# Fitting a minibinder to a YCII-related domain-containing protein

The binder covers a mixed surface on its target, a YCII-related domain-containing protein from Actinomycetes. A helix presents a tyrosine and a tryptophan beside aspartates, then leads into a loop with a pair of prolines. A second loop and helix add a strongly acidic patch.

Target sequence: MSTNREYQMDYDWLWDNPPHNDGTPATVRLVVTDGERDSAQAALAAFLDSLERTEDGAYVSGGWAAAVRSQEPLTVDITSGGEDVADGIQDGTERAYEFFGRGTDLGLRWTQLPRL

Starting binder, 94 residues: SEELLRRMLEIVELLKESREAREFFLNLLRAGLPQEEFKRVMISKIKSAPEESVKLYVRIMVRFREIVMKYASSEEGFREINRRVAEVIERAFQ

A model of the two together, with the target as the first chain:
Amino acid sequence: MSTNREYQMDYDWLWDNPPHNDGTPATVRLVVTDGERDSAQAALAAFLDSLERTEDGAYVSGGWAAAVRSQEPLTVDITSGGEDVADGIQDGTERAYEFFGRGTDLGLRWTQLPRL
Amino acid sequence: SEELLRRMLEIVELLKESREAREFFLNLLRAGLPQEEFKRVMISKIKSAPEESVKLYVRIMVRFREIVMKYASSEEGFREINRRVAEVIERAFQ
């Protein structure tokens, strides 16, 4: 059962799946599993508004990026790579929680994705 | 190899940020632990570290793990990597 909680970094997974110098990033997937559709969409809009947009339409901040993967269920990937991968994942998931979790009734599921 | 040395020197750069991190990591490298025990000690340190130090310890762990994945295929190889990284650190901070 999903709850409204911050992402907790999985250091065992990171040990088993460190980013390589070949550019393979780490990704944490946020799925909104419960709550009002309008609230989830408002959170998404505010979250994306808080980010920079590249010329290619990507949403970025500091050392991480966000991508909407699905609208139903609402699914957002937080991606970071290189030597700052843990910083980026921490910062990105904290930012996402600020909008999707803090003060909301939304249910959240966080999943650290397998390395590609 | 030249690439291995470069990766070890990247860890040295991180250790310049904190004498405490340097001493912890060097002691861990010299302890002769099996890889699974090494992992547990490293993660335990990350979980107990002050908030301002967590990112540094994670960066050290990731860079070291990358070396281990690329250059060590056994527990014997892991111990050899530990010795070589410890030697590079010791020489860099003399």

At the start, binder helix 3 lies against the target's Y11, D12, W15 and D16. Helix 4 shares the aromatic residues and also reaches the target's P18, P19 and the acidic stretch from E83 to D91.

Every structure and every verdict on binding here comes from computation, with nothing measured. Each trial changes the baseline, meaning the best binder so far.

## Trial 1: V58A

Problem: What does V58A, a smaller side chain on helix 4, do?

Solution: The design is predicted to bind far better, and it becomes the baseline. V58 rests against the target's Y11 and A86, which alanine only grazes. New packing appears nearby: binder R59 on target D87, binder M61 on target Y11, and binder V62 on target E83. Removing the branched valine may let the helix settle more snugly.

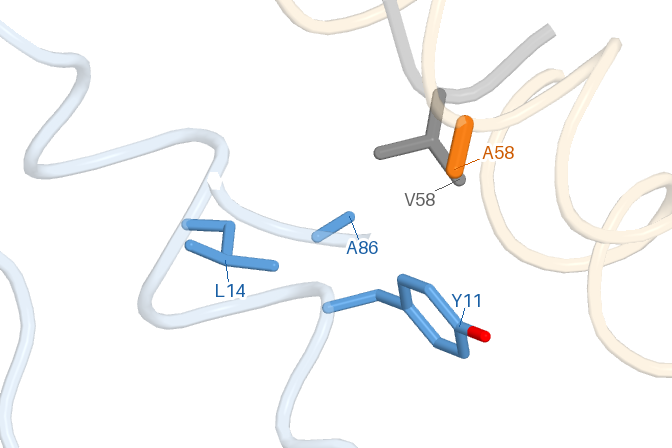
V58A, with the old side chain in gray, the new one in orange, and target residues Y11, L14 and A86 in blue. Each close-up shows one of several predicted models, with close polar atoms joined by dashes; the description keeps to bonds found in a majority of the models.

## Trial 2: E66N

Problem: How does E66N, a shorter, neutral side chain on helix 4, fare?

Solution: By the model, binding is far less likely, so E66 stays. Glutamate lies against target P19, whereas asparagine meets P18 and H20. Binder R59 loses its packing on target D87, as does binder M69 on target H20. These wider losses may explain the cost.

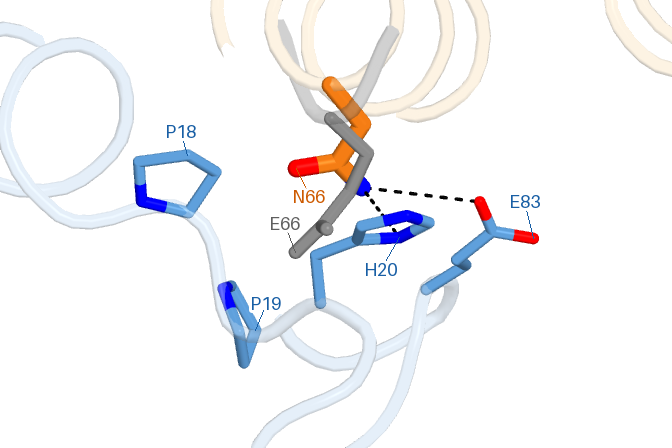
E66N beside target P18, P19, H20 and E83.

## Trial 3: K39L

Problem: What happens when K39L puts a hydrophobic residue on helix 3?

Solution: Predicted binding is far worse, and the change is dropped. K39 packs against target D12 and W15 and forms salt bridges with D12 and D16. The variant cannot be placed reliably on the target. Leucine has no charge to offer the aspartates, a plausible cause.

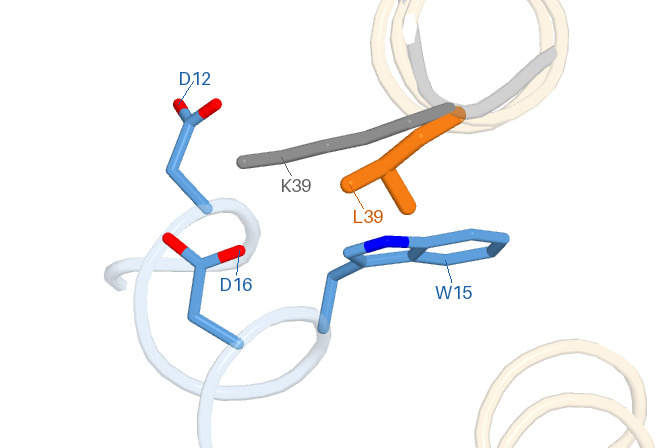
K39L laid onto the baseline pose, with target D12, W15 and D16.

## Trial 4: R7H

Problem: Does R7H, on helix 1, alter the prediction?

Solution: The variant is predicted to bind worse, so R7 remains. Arginine just brushes target N21 and E83, while histidine makes no lasting contact. Binder V62 and E66 also lose their packing on target E83 and P19, respectively. A positive charge may be useful near this acidic surface even without close contact.

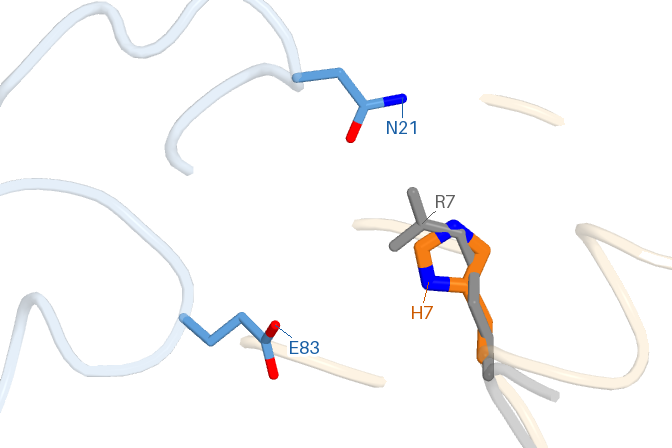
R7H with target N21 and E83.

## Trial 5: K39T

Problem: How does the small, polar side chain of K39T do on helix 3?

Solution: This design is far less likely to bind, by the model, and the baseline stands. No dependable pose emerges, so its contacts are unknown. Short and uncharged, threonine probably cannot replace lysine's salt bridges to target D12 and D16 or its reach along W15.

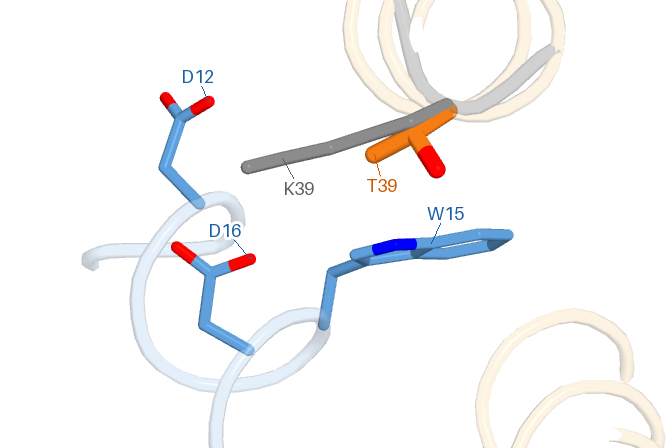
K39T laid onto the baseline pose, near target D12, W15 and D16.

## Trial 6: R63K and M69G

Problem: What follows from pairing R63K with M69G on helix 4?

Solution: The pair is predicted to bind far worse, and neither change is kept. R63 packs against target E83, hydrogen bonds to its backbone and forms salt bridges with E83 and D84. Lysine retains only the E83 salt bridge. Glycine gives up methionine's contact with target P18 and H20, and packing also lapses at binder K47, V62 and F64. Arginine's broad charged group may suit this loop better than lysine's tip, but the trial cannot separate the changes.

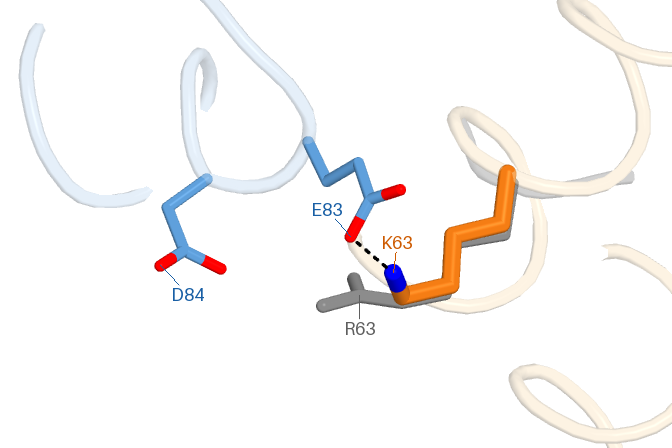
R63K with target E83 and D84.

## Trial 7: M69D and E87R

Problem: What follows from pairing M69D on helix 4 with E87R on helix 5?

Solution: The model rates binding as more likely, and both changes enter the baseline. Binder D69 keeps methionine's contact with target P18 but not with H20. Binder position 87 has no stable contact before or after. The contacts do not explain the gain. A longer-range charge effect is possible, and neither change can be credited alone.

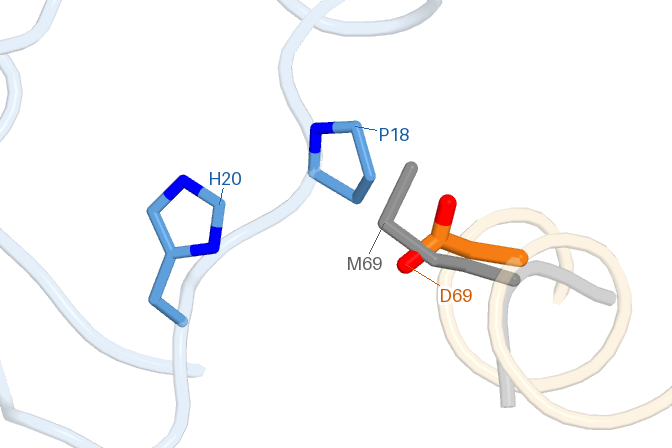
M69D with target P18 and H20.

## Trial 8: F38W

Problem: What does the larger aromatic ring of F38W do on helix 3?

Solution: Predicted binding is about the same, and the baseline keeps F38. Either ring rests against target W15, so the extra size appears to add little.

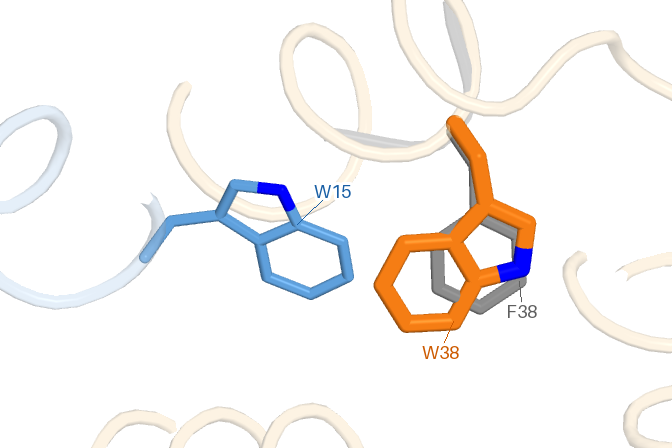
F38W beside target W15.

## Trial 9: M61W and F64Y

Problem: How does the design respond to M61W with F64Y on helix 4?

Solution: It is predicted to bind far worse, and both changes are discarded. In the baseline, M61 lies against target Y11 and W15, and binder F64 also meets W15. The variant has no trustworthy pose. Tryptophan may crowd the target's rings, or tyrosine's hydroxyl may fit poorly, and either could be responsible.

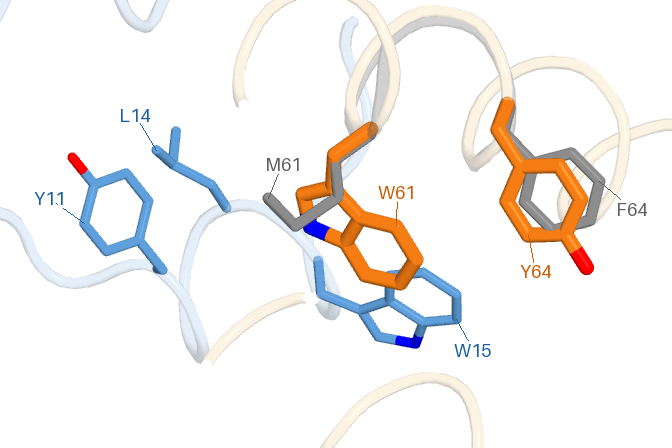
M61W and F64Y laid onto the baseline pose, with target Y11, L14 and W15.

## Trial 10: K47E and A58M

Problem: What comes of K47E on helix 3 together with A58M on helix 4?

Solution: Binding becomes far less likely, by the model, so the baseline holds. Binder position 47 touches target Y11 with either charge. M58 presses against target Y11, L14, A86 and D87, and binder D69 gains packing and a hydrogen bond with target H20. However, binder V62 loses its contact with target E83 and V85. Bulk at position 58 may prop the helix away, consistent with trial 1, although the charge reversal could also contribute.

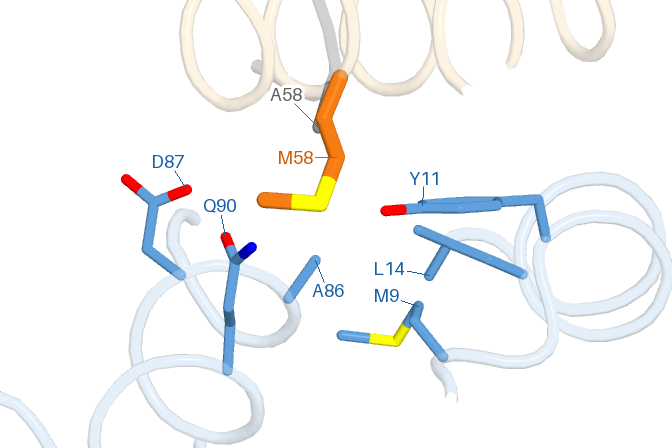
A58M among target M9, Y11, L14, A86, D87 and Q90.

## Trial 11: E66S

Problem: Where does E66S, a small polar residue on helix 4, leave the design?

Solution: It is about as likely to bind, by the model, and E66 is retained. Glutamate packs against target P19 but sits near the like charge of target E83. Serine only skims these residues and P18, while binder K55 loses its packing on target D87. Relief from repulsion may offset the lost packing, though the earlier E66N shows that removing the charge is no guarantee.

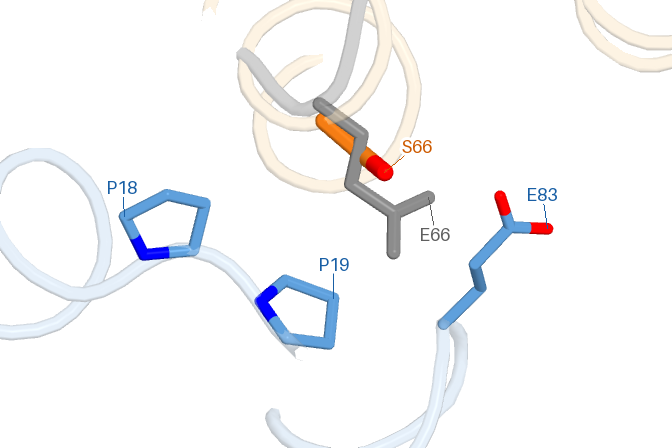
E66S with target P18, P19 and E83.

## Trial 12: K39Q and R59K

Problem: What is the effect of K39Q on helix 3 with R59K on helix 4?

Solution: The variant is predicted to bind far worse and is set aside. Q39 hydrogen bonds to target D12 and W15 and still lies against W15, but the salt bridges to D12 and D16 are gone. K59 preserves arginine's packing and salt bridge with target D87, while binder V62 loses contact with target E83. Given the earlier changes at position 39, its lost charge is the likelier cause, though it is not isolated here.

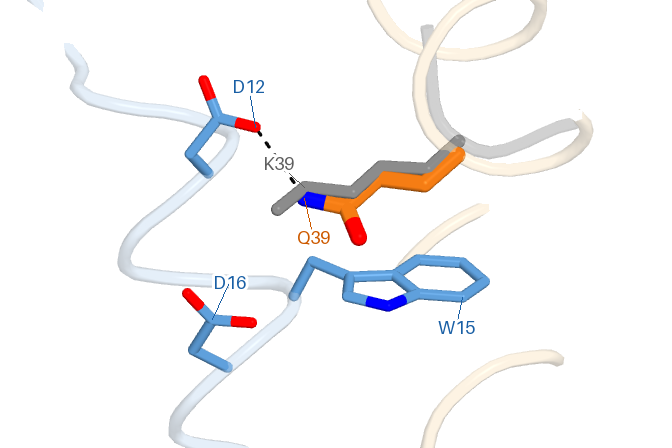
K39Q with target D12, W15 and D16.

## Trial 13: M61D

Problem: How does M61D, a short acidic side chain on helix 4, fare?

Solution: The model makes binding far less likely, so M61 stays. Methionine fits against target Y11 and W15, whereas the aspartate variant finds no reliable placement. Aspartate probably removes hydrophobic packing and puts a charge where it is costly to bury.

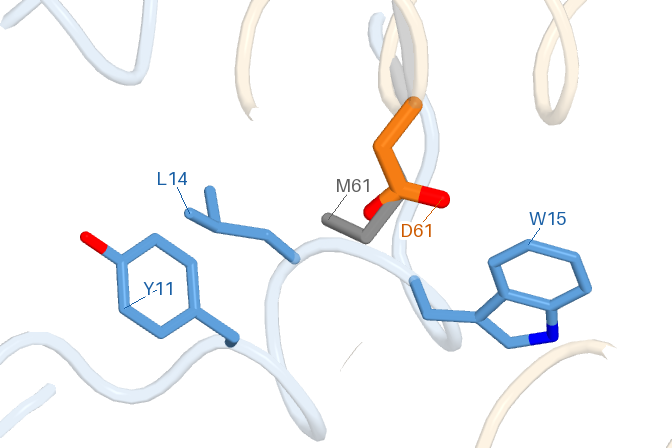
M61D laid onto the baseline pose, with target Y11, L14 and W15.

## Trial 14: R65G and E66A

Problem: What happens when R65G and E66A shrink neighbouring residues on helix 4?

Solution: Far worse binding is predicted, and neither change carries forward. R65 hydrogen bonds to the backbone of target W15 and lies along W15 and P18, which glycine hardly reaches. A66 only brushes target P18 and P19. Binder K55 and R59 also lose packing on target Q90 and D87, respectively. Losing arginine's contacts is a plausible cause, and glycine may loosen the helix, but alanine's share is unknown.

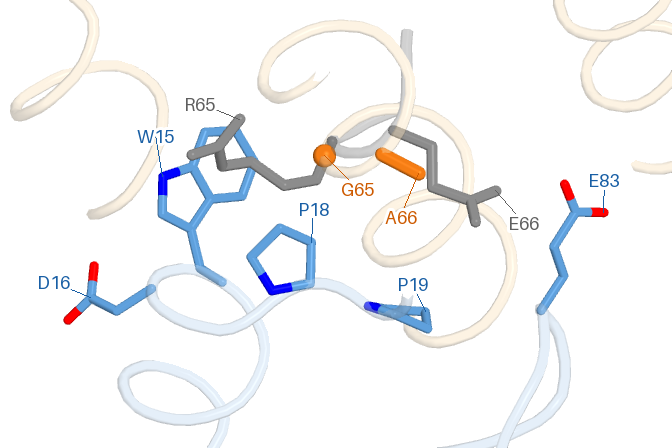
R65G and E66A with target W15, D16, P18, P19 and E83.

## Trial 15: K39Y

Problem: What does an aromatic residue on helix 3, through K39Y, do?

Solution: The design is far less likely to bind, by the model, and K39 remains. No convincing pose is found. Tyrosine could in principle pack against target W15 as lysine does, but it cannot form salt bridges with D12 and D16, which again suggests that charge matters.

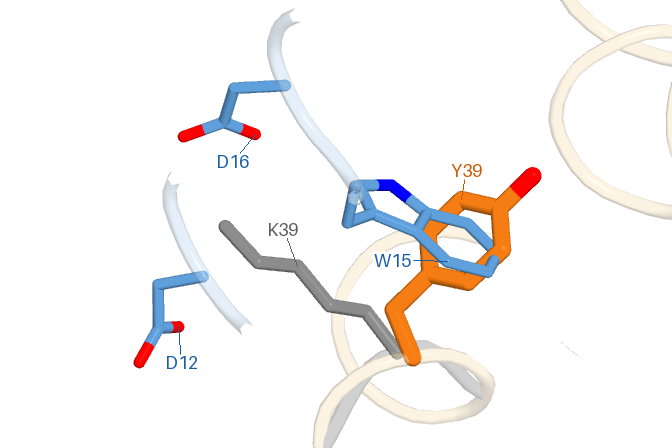
K39Y laid onto the baseline pose, beside target D12, W15 and D16.

## Trial 16: F64L and E66H

Problem: How do F64L and E66H act together on helix 4?

Solution: Together they are predicted to bind far worse, leaving the baseline as it is. L64 loses phenylalanine's contact with target W15, though binder M42 now meets that ring. H66 hydrogen bonds to the backbone of target P19 and rests against G82 and E83. Meanwhile, binder K55, V62 and D69 lose packing on target D87, P19 and P18, respectively. The new contacts seem not to repay the losses, and either change could be the cause.

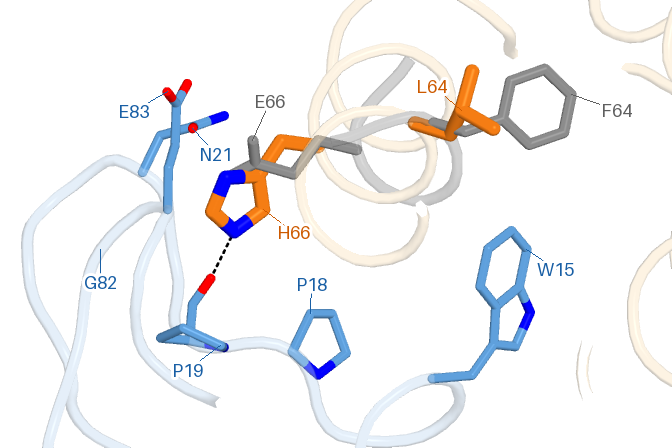
F64L and E66H with target W15, P18, P19, N21, G82 and E83.

## The design with V58A, M69D and E87R

The best design overall carries V58A, M69D and E87R. It is predicted to bind far better than the start, and its interface is modelled with confidence.

Final sequence: SEELLRRMLEIVELLKESREAREFFLNLLRAGLPQEEFKRVMISKIKSAPEESVKLYARIMVRFREIVDKYASSEEGFREINRRVARVIERAFQ

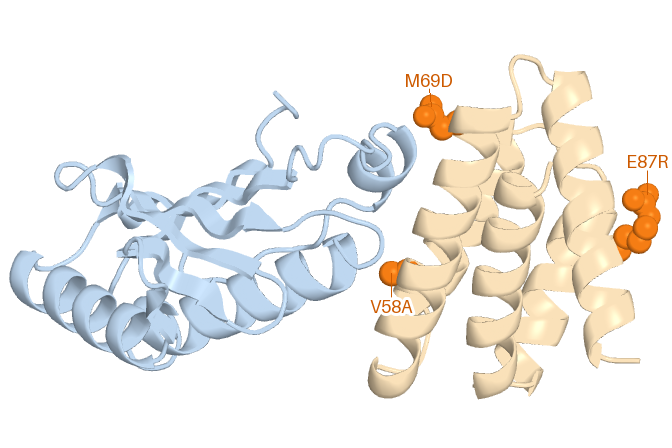
The whole final complex, with the target in pale blue, the binder in pale orange, and the side chains changed by V58A, M69D and E87R as orange spheres.

## What this target wants from a binder

The predictions favor positive side chains facing the target's acids. The clearest case is binder K39, beside target D12 and D16, where every neutral replacement tried comes with far worse predicted binding. Binder K55, R59 and R63 form salt bridges across the other acidic patch, while R65 holds the backbone of target W15. Support for these is less direct, since none is changed alone.

Around target Y11 and W15, the predictions favor hydrophobic side chains that fit. On the binder, that means methionine at 61, phenylalanine or tryptophan at 38 and probably phenylalanine at 64, alongside the untested I43 and I46. Position 58 does best with alanine, apparently because its neighbours can then pack. Beside the target's prolines, binder position 66 accepts glutamate or serine, and D69 is favored in combination with R87.

The modelled results argue against a neutral residue at binder position 39, bulk at 58, an acid at 61, asparagine at 66 and histidine at 7. They favor judging each change by the whole interface, because a side chain can gain contacts while its neighbours lose theirs.